The target is a DUF7683 domain-containing protein from Pseudochrobactrum.

Target sequence: MSGNVDYSAITWSVEIYEKDGDKFIKEYVIDKVSVSDIRRILNKNTYDSIFDTYFFDEEMANFFQNYIDEKIDLSKYDYFFGGYRK

Starting nanobody, numbered sequentially along the chain: QVQLQESGGGLVQAGGSLRLSCAASGRLNVRRKNGWFRQAPGKEREFVATVEIADKSGVYADFVKGRFTLSRDNAKNMVYLQMNSLKPEDTAVYYCGARQIFKAMKGHQLIMYWGQGTQVTVSS

Folding the sequences together gives this model.
């Protein structure tokens, strides 16, 4: 059940990993993204959970480029989006 | 490469306790959703417990009845399952699991990560 969730308790972030290994590169906290934008980019309705870990596709890369100062390059890195409780 | 490694299993008498540990590495972050499953010989793998991001409490299978508790150490990238009041029917291999989701043309697909498992044996 995802109703009555306190989204202020959730930190949203993007994690960056080397494509050919396990090496963590960097994490970007995404402070200004709305829950409705997250649902749209993940293709999730109001009753779906949005608390899994989501691997970037091109659509996510284009969307999250608005929140990340570095160029997103899916040919060089793997990117994951998700939330965690503070 | 192993991205989840369980430990802490063993032989214990009924009524006893064990604490299972799961070390996550590679592309797995214990701040994200993760959980525990178990499999007894000749039986299907079954859900035990999972972290819940939407609120503070975890989700537990009915058969644990408040006997098992999840916790984590974010700095060490570790998840723990405290198992109390163990019964012979808790005998199984316990697996730590995580999943990642990506979109596909016909809906979402997921990748499940599992450790090698740790044996828990509860004698009567």
């Amino acid at each position: 059940m995802s109703g009555n969730v306190d989204y202020s308790a959730i930190t949203w972030s993007v994690e960056i990993y080397e494509k050919d290994g396990d090496k963590f590169i960097k994490e970007y906290v995404i402070d200004k993204v709305s829950v409705s934008d997250i649902r749209r980019i993940l293709n999730k309705n109001t009753y779906d959970s949005i608390f899994d870990t989501y691997f970037f596709d091109e659509e996510m890369a284009n969307f999250f480029q608005n929140y990340i100062d570095e160029k997103i390059d899916l040919s060089k890195y793997d990117y994951f989006f998700g939330g965690y409780r503070k | 490469q192993v991205q989840l490694q369980e430990s802490g299993g063993g032989l214990v008498q009924a009524g006893g306790s064990l604490r299972l540990s799961c070390a996550a590495s590679g592309r797995l972050n214990v701040r994200r959703k993760n959980g525990w499953f178990r499999q007894a010989p000749g039986k299907e793998r079954e859900f035990v417990a999972t972290v819940e991001i939407a609120d503070k409490s975890g989700v537990y299978a009915d058969f644990v009845k408040g006997r098992f508790t999840l916790s984590r150490d974010n700095a060490k990238n570790m998840v723990y399952l405290q198992m109390n009041s163990l019964k012979p029917e808790d005998t199984a291999v316990y697996y730590c699991g995580a999943r990642q989701i990506f979109k596909a043309m016909k809906g979402h697909q997921l990748i499940m990560y599992w450790g090698q498992g740790t044996q828990v044996t509860v004698s009567s």

The structures here were computed, and every binding outcome is a prediction drawn from them rather than a measurement.

## Design 1: Two CDR3 positions

Ile101Val and His108Tyr together ranked higher than the starting nanobody, making this the current lead. Valine, though shorter, still packed against the target's Asp52 and Tyr54 and kept the backbone hydrogen bonds to Thr53 and Phe55. Tyrosine preserved histidine's hydrogen bond to the target's Leu42 backbone and also reached Lys44. The larger ring may have helped, but neither mutation was tested alone.

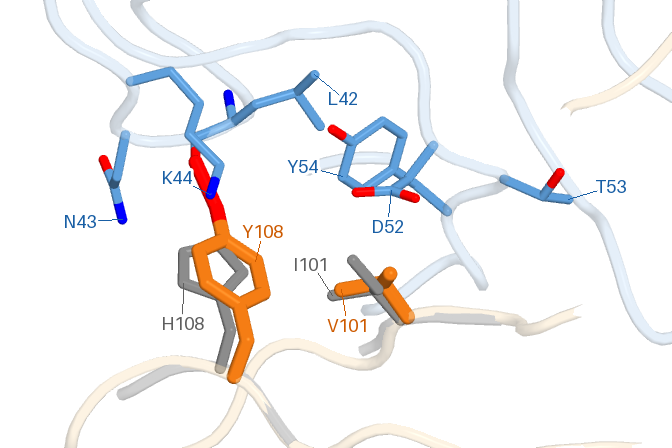
Ile101Val and His108Tyr, with old side chains in gray, new ones in orange and target residues, including Leu42, Lys44 and Tyr54, in blue. Here and below, any dashes link polar atoms that lie close in one sampled model; the text follows the consensus of the predictions, so the two can differ.

## Design 2: Exchanging basic residues

Arg31Lys in CDR1 with Lys103Arg in CDR3 was predicted to bind far worse. Lys31 still paired with the target's Glu27 and lay against Tyr84, but lacked arginine's salt bridge to Glu15 and hydrogen bond to Tyr84. Arg103 retained the salt bridges to the target's Asp57 and Glu59 and the hydrogen bond to the Ile41 backbone, while losing touch with Met60. These losses may have contributed, and design 1 remained the lead.

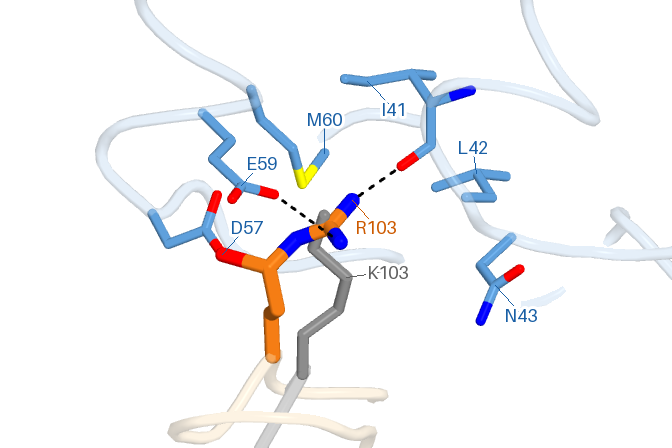
Lys103Arg beside the target's Ile41, Asp57, Glu59 and Met60.

## Design 3: Adding position 27

Arg27Lys in CDR1, combined with Arg31Lys and Lys103Arg, ranked higher than the current lead, and all three were carried forward. Like arginine, Lys27 rested on the target's Tyr17 and Phe80 and formed salt bridges with Asp22 and Asp78. It kept a hydrogen bond to the target's Glu18 backbone and traded another from Gly21 to Lys19.

Only Arg27Lys separated this design from design 2, so it made the difference in this background. The modest contact changes do not explain such a reversal.

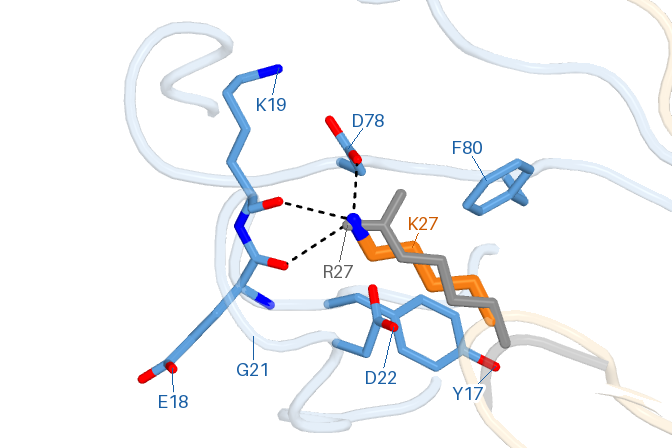
Arg27Lys among the target's Tyr17, Glu18, Lys19, Asp22, Asp78 and Phe80.

## Design 4: Position 54

Ala54Gly in CDR2 was predicted to be very harmful. Alanine's methyl group had sat against the target's Phe51, and without it the model could not place the nanobody reliably. Glycine both removes that nonpolar contact and loosens the backbone, either of which could have mattered.

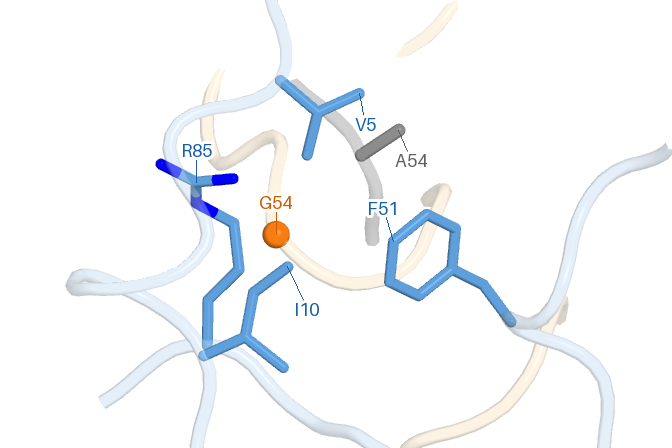
Ala54Gly overlaid on the earlier pose, near the target's Val5, Ile10 and Phe51.

## Design 5: Neighbors in CDR1

With Lys31Phe and Arg32Gln, the nanobody was much less likely to bind, by the model. In the lead, Lys31 paired with the target's Glu27, while Arg32 paired with Glu15 and hydrogen-bonded to Ser13 and the Gly82 backbone. The variant had no dependable binding position, plausibly because two positive charges facing glutamates were removed at once.

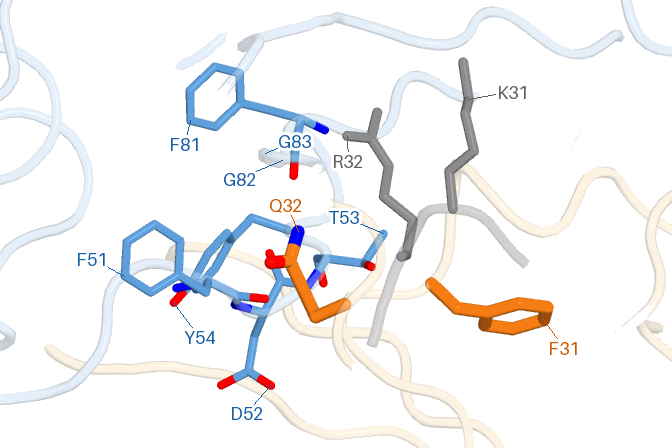
Arg32Gln and Lys31Phe overlaid on the earlier pose, near the target's Thr53, Gly82 and Gly83.

## Design 6: Position 102

Phe102Gly in CDR3 ranked far lower. The ring had packed against the target's Phe55, and the model's placement became uncertain without it. Losing that aromatic contact was a likely cause, although glycine may also have unsettled the backbone pairing of neighboring Val101.

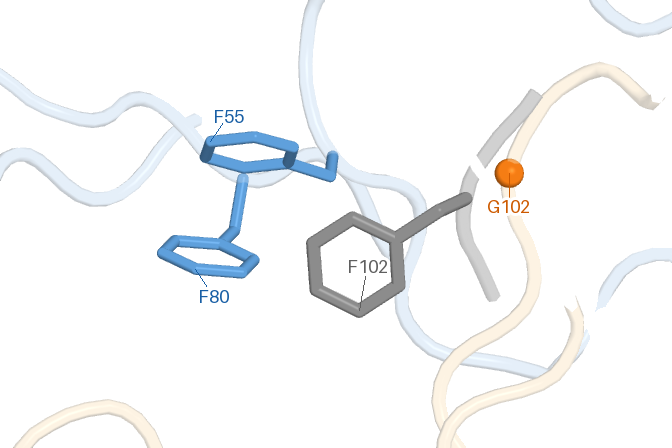
Phe102Gly with the target's Phe55 and Phe80.

## Design 7: Positions 32 and 102

The pair Arg32Thr and Phe102Tyr was predicted to bind much worse, and no convincing complex emerged. Threonine is too short and lacks the charge to reproduce arginine's hold on the target's Glu15 and Ser13. Tyrosine kept a ring that could meet the target's Phe55, but whether its hydroxyl was tolerated cannot be separated from the loss of arginine.

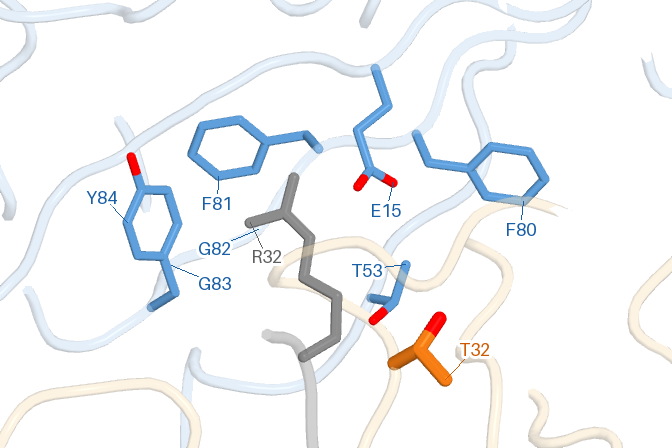
Arg32Thr overlaid on the earlier pose, near the target's Glu15, Thr53 and Gly82.

## Design 8: Across the three loops

Gly26Asn, Lys56Arg and Arg103Lys ranked far below the current lead. Gly26 in CDR1 had only grazed the target's Tyr17 and Asp22, as Lys56 in CDR2 had grazed Arg85, and lysine had worked at 103 in design 1. The old contacts therefore do not explain why the model could not settle on a complex. One possibility is that CDR1 needed glycine's backbone freedom.

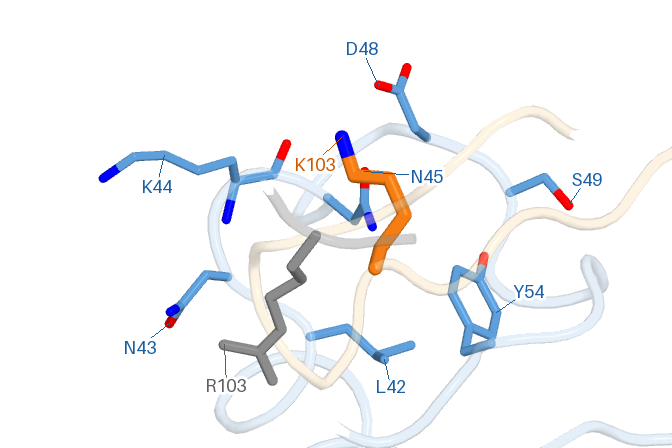
Arg103Lys overlaid on the earlier pose, near the target's Leu42, Asn43, Lys44 and Tyr54.

## Design 9: The interface rim

The model judged Gly26Ser, Leu28Ile and Lys56Phe together to be much less likely to bind. All three positions were peripheral, with Leu28 only brushing the target's Tyr17, yet the binding position became unreliable. Replacing glycine and adding a beta-branched residue nearby might have reshaped CDR1 around Lys27.

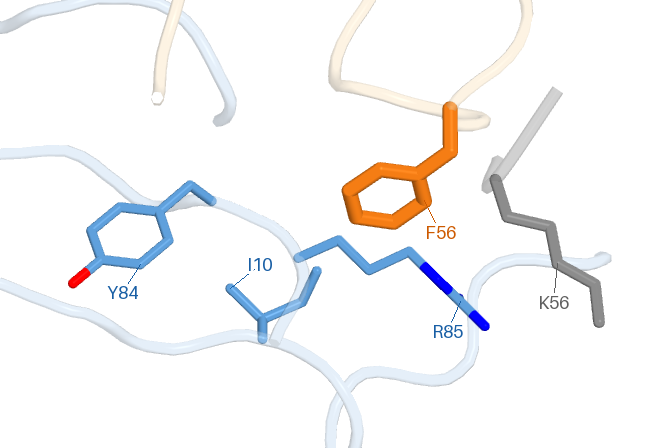
Lys56Phe near the target's Ile10, Tyr84 and Arg85.

## Design 10: Positions 31 and 56

Lys31Ile with Lys56Ser was predicted to be very harmful, leaving no trustworthy pose. Isoleucine could offer a nonpolar surface to the target's Tyr84, but no charge for Glu27. Since Lys56 had made so little contact, the lost salt bridge was the likelier cause, though it was not isolated.

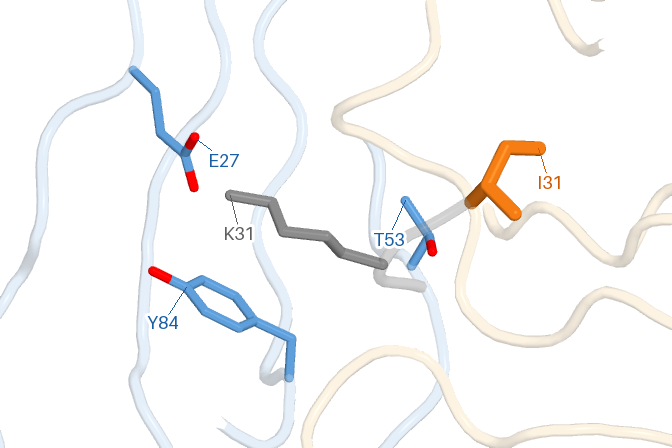
Lys31Ile overlaid on the earlier pose, with the target's Glu27, Thr53 and Tyr84.

## Design 11: Positions 32 and 54

Arg32Asn and Ala54Leu ranked much lower, with the nanobody's placement again in doubt. Asparagine, like glutamine and threonine before it, can hydrogen-bond but cannot form a salt bridge with the target's Glu15. Leucine may also have been too bulky where alanine had fitted against the target's Phe51.

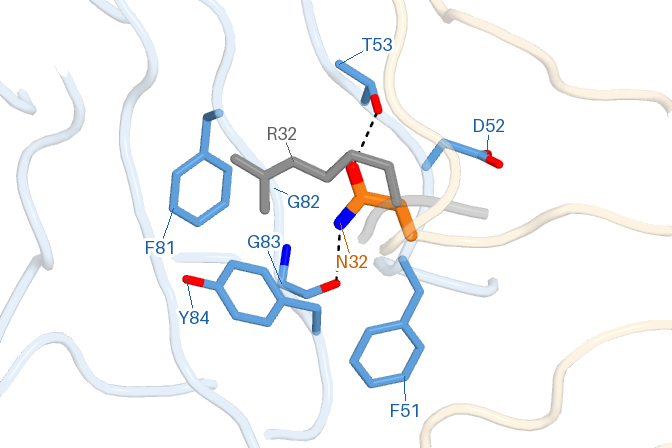
Arg32Asn near the target's Thr53, Gly82 and Tyr84.

## Design 12: Positions 26 and 31

Predicted binding was far worse with Gly26Asp and Lys31Arg, and the model found no secure arrangement. Arg31 had reached the target's Glu15 and Glu27 in design 1, which made aspartate the stronger suspect. It replaced the flexible glycine and put a negative charge near the target's Asp22.

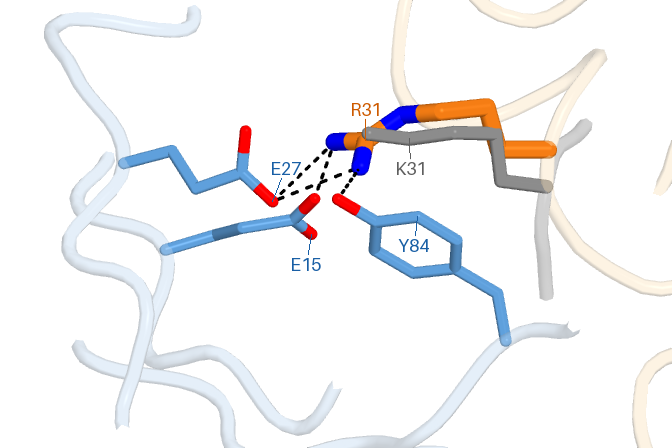
Lys31Arg with the target's Glu15, Glu27 and Tyr84.

## Design 13: Position 108

Tyr108Phe made the nanobody much less likely to bind, by the model. Tyrosine had hydrogen-bonded to the target's Leu42 backbone and packed against Leu42 and Tyr54. Without the hydroxyl, the nanobody shifted and the ring made no consistent contact. This suggests that the hydrogen bond, which the original histidine also supplied, anchored this part of CDR3.

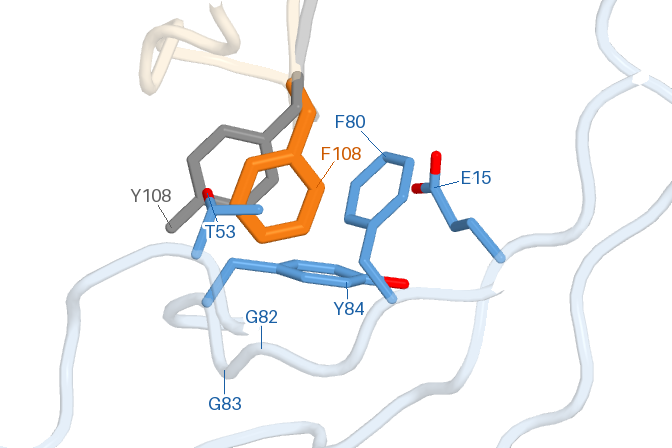
Tyr108Phe, with the old binder overlaid on the new pose, near the target's Glu15, Thr53, Phe80 and Tyr84.

## Design 14: Positions 53 and 108

Ile53Ala in CDR2 plus Tyr108Arg ranked far lower and could not be positioned with confidence. Isoleucine had packed against the target's Phe51 and Tyr84, a surface alanine would cover poorly. Arginine can donate hydrogen bonds, but lacks the rigid ring that had rested on the target's Leu42 and Tyr54. Either change could have been responsible.

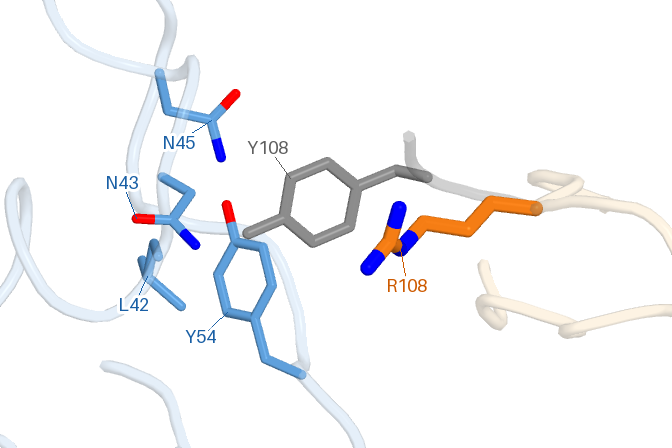
Tyr108Arg overlaid on the earlier pose, near the target's Leu42, Asn43 and Tyr54.

## Design 15: Positions 53 and 103

The combination of Ile53Arg and Arg103Leu was predicted to bind much worse. It put a positive charge at the target's aromatic Phe51 and Tyr84, close to Arg85, and removed the one that had paired with Asp57 and Glu59. Both mismatches could explain the absence of a credible complex.

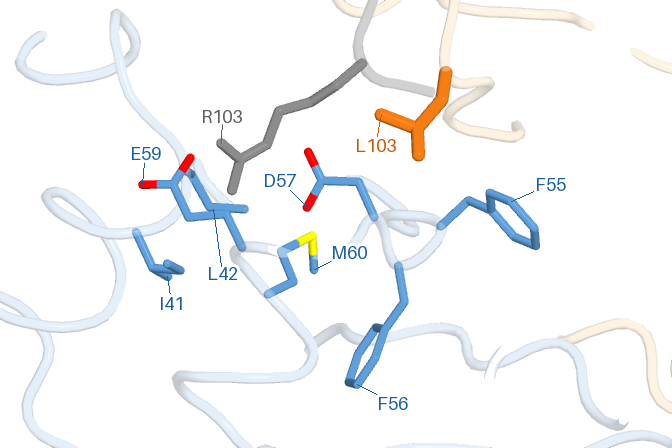
Arg103Leu overlaid on the earlier pose, near the target's Ile41, Asp57, Glu59 and Met60.

## Design 16: CDR2 and CDR3

Asp55Gly, Val101Ala and Arg103Tyr ranked far below the current lead, with no well-defined pose. Asp55 had only skimmed the target's Arg85, so the CDR3 changes were likelier causes. Alanine offered less surface to the target's Asp52 and Tyr54, and tyrosine could not replace the salt bridges to Asp57 and Glu59.

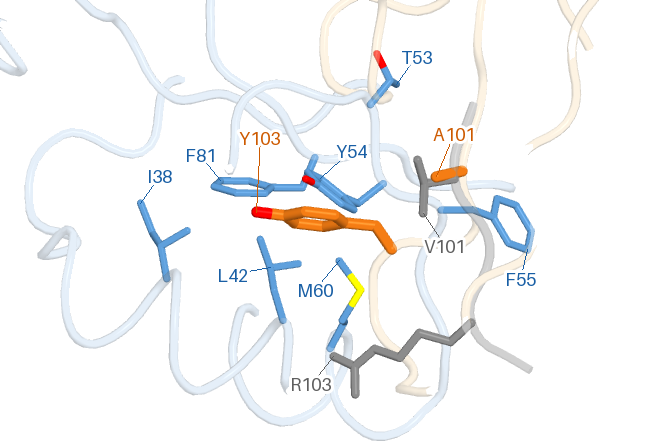
Arg103Tyr and Val101Ala overlaid on the earlier pose, near the target's Leu42, Tyr54, Phe55 and Met60.

## Design 17: Position 56

Lys56Leu was predicted to be helpful and became the current lead. Leucine, like lysine, made only glancing contact with the target's Arg85, but the nanobody's Ala54 now also packed against the target's Val5. Removing a positive charge near Arg85 may have let CDR2 settle closer. Phenylalanine and serine removed that charge too, but their accompanying mutations could have hidden any benefit.

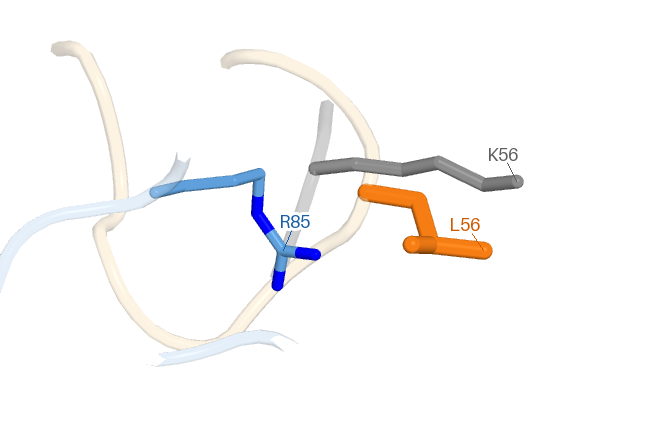
Lys56Leu beside the target's Arg85.

## What this target wants

Design 17 was the best overall, ranking far above the start with a confidently predicted interface. It carried Arg27Lys, Arg31Lys, Lys56Leu, Ile101Val, Lys103Arg and His108Tyr.

Final sequence: QVQLQESGGGLVQAGGSLRLSCAASGKLNVKRKNGWFRQAPGKEREFVATVEIADLSGVYADFVKGRFTLSRDNAKNMVYLQMNSLKPEDTAVYYCGARQVFRAMKGYQLIMYWGQGTQVTVSS

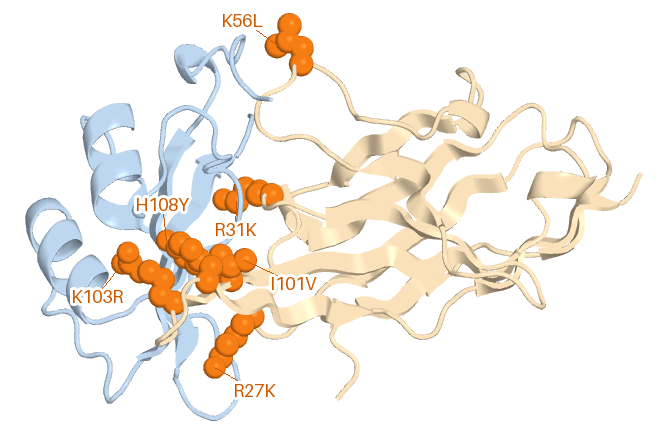
The final complex, with the target in pale blue, the binder in pale orange and side chains that differ from the start as orange spheres.

The predictions favored positive binder side chains facing the target's acidic residues: 27 at Asp78, 31 at Glu27, 32 at Glu15, and 103 at Asp57 and Glu59. The unmutated Arg99 likewise met the target's Asp52. Lysine and arginine were not freely interchangeable, since the Lys31 and Arg103 pair ranked well only alongside Lys27.

They also favored close nonpolar packing: Ile53 and a small Ala54 at the target's Phe51, valine or isoleucine at 101 against Tyr54, and Phe102 against Phe55. Position 108 did best with a ring able to hydrogen-bond to the target's Leu42 backbone, and leucine outranked lysine at 56.

The clearest changes to avoid, by the model, were glycine at 54 or 102 and phenylalanine at 108. Every design that replaced Gly26 or Ile53, or removed the charge at 31, 32 or 103, also ranked far lower, though those mutations were never tested alone.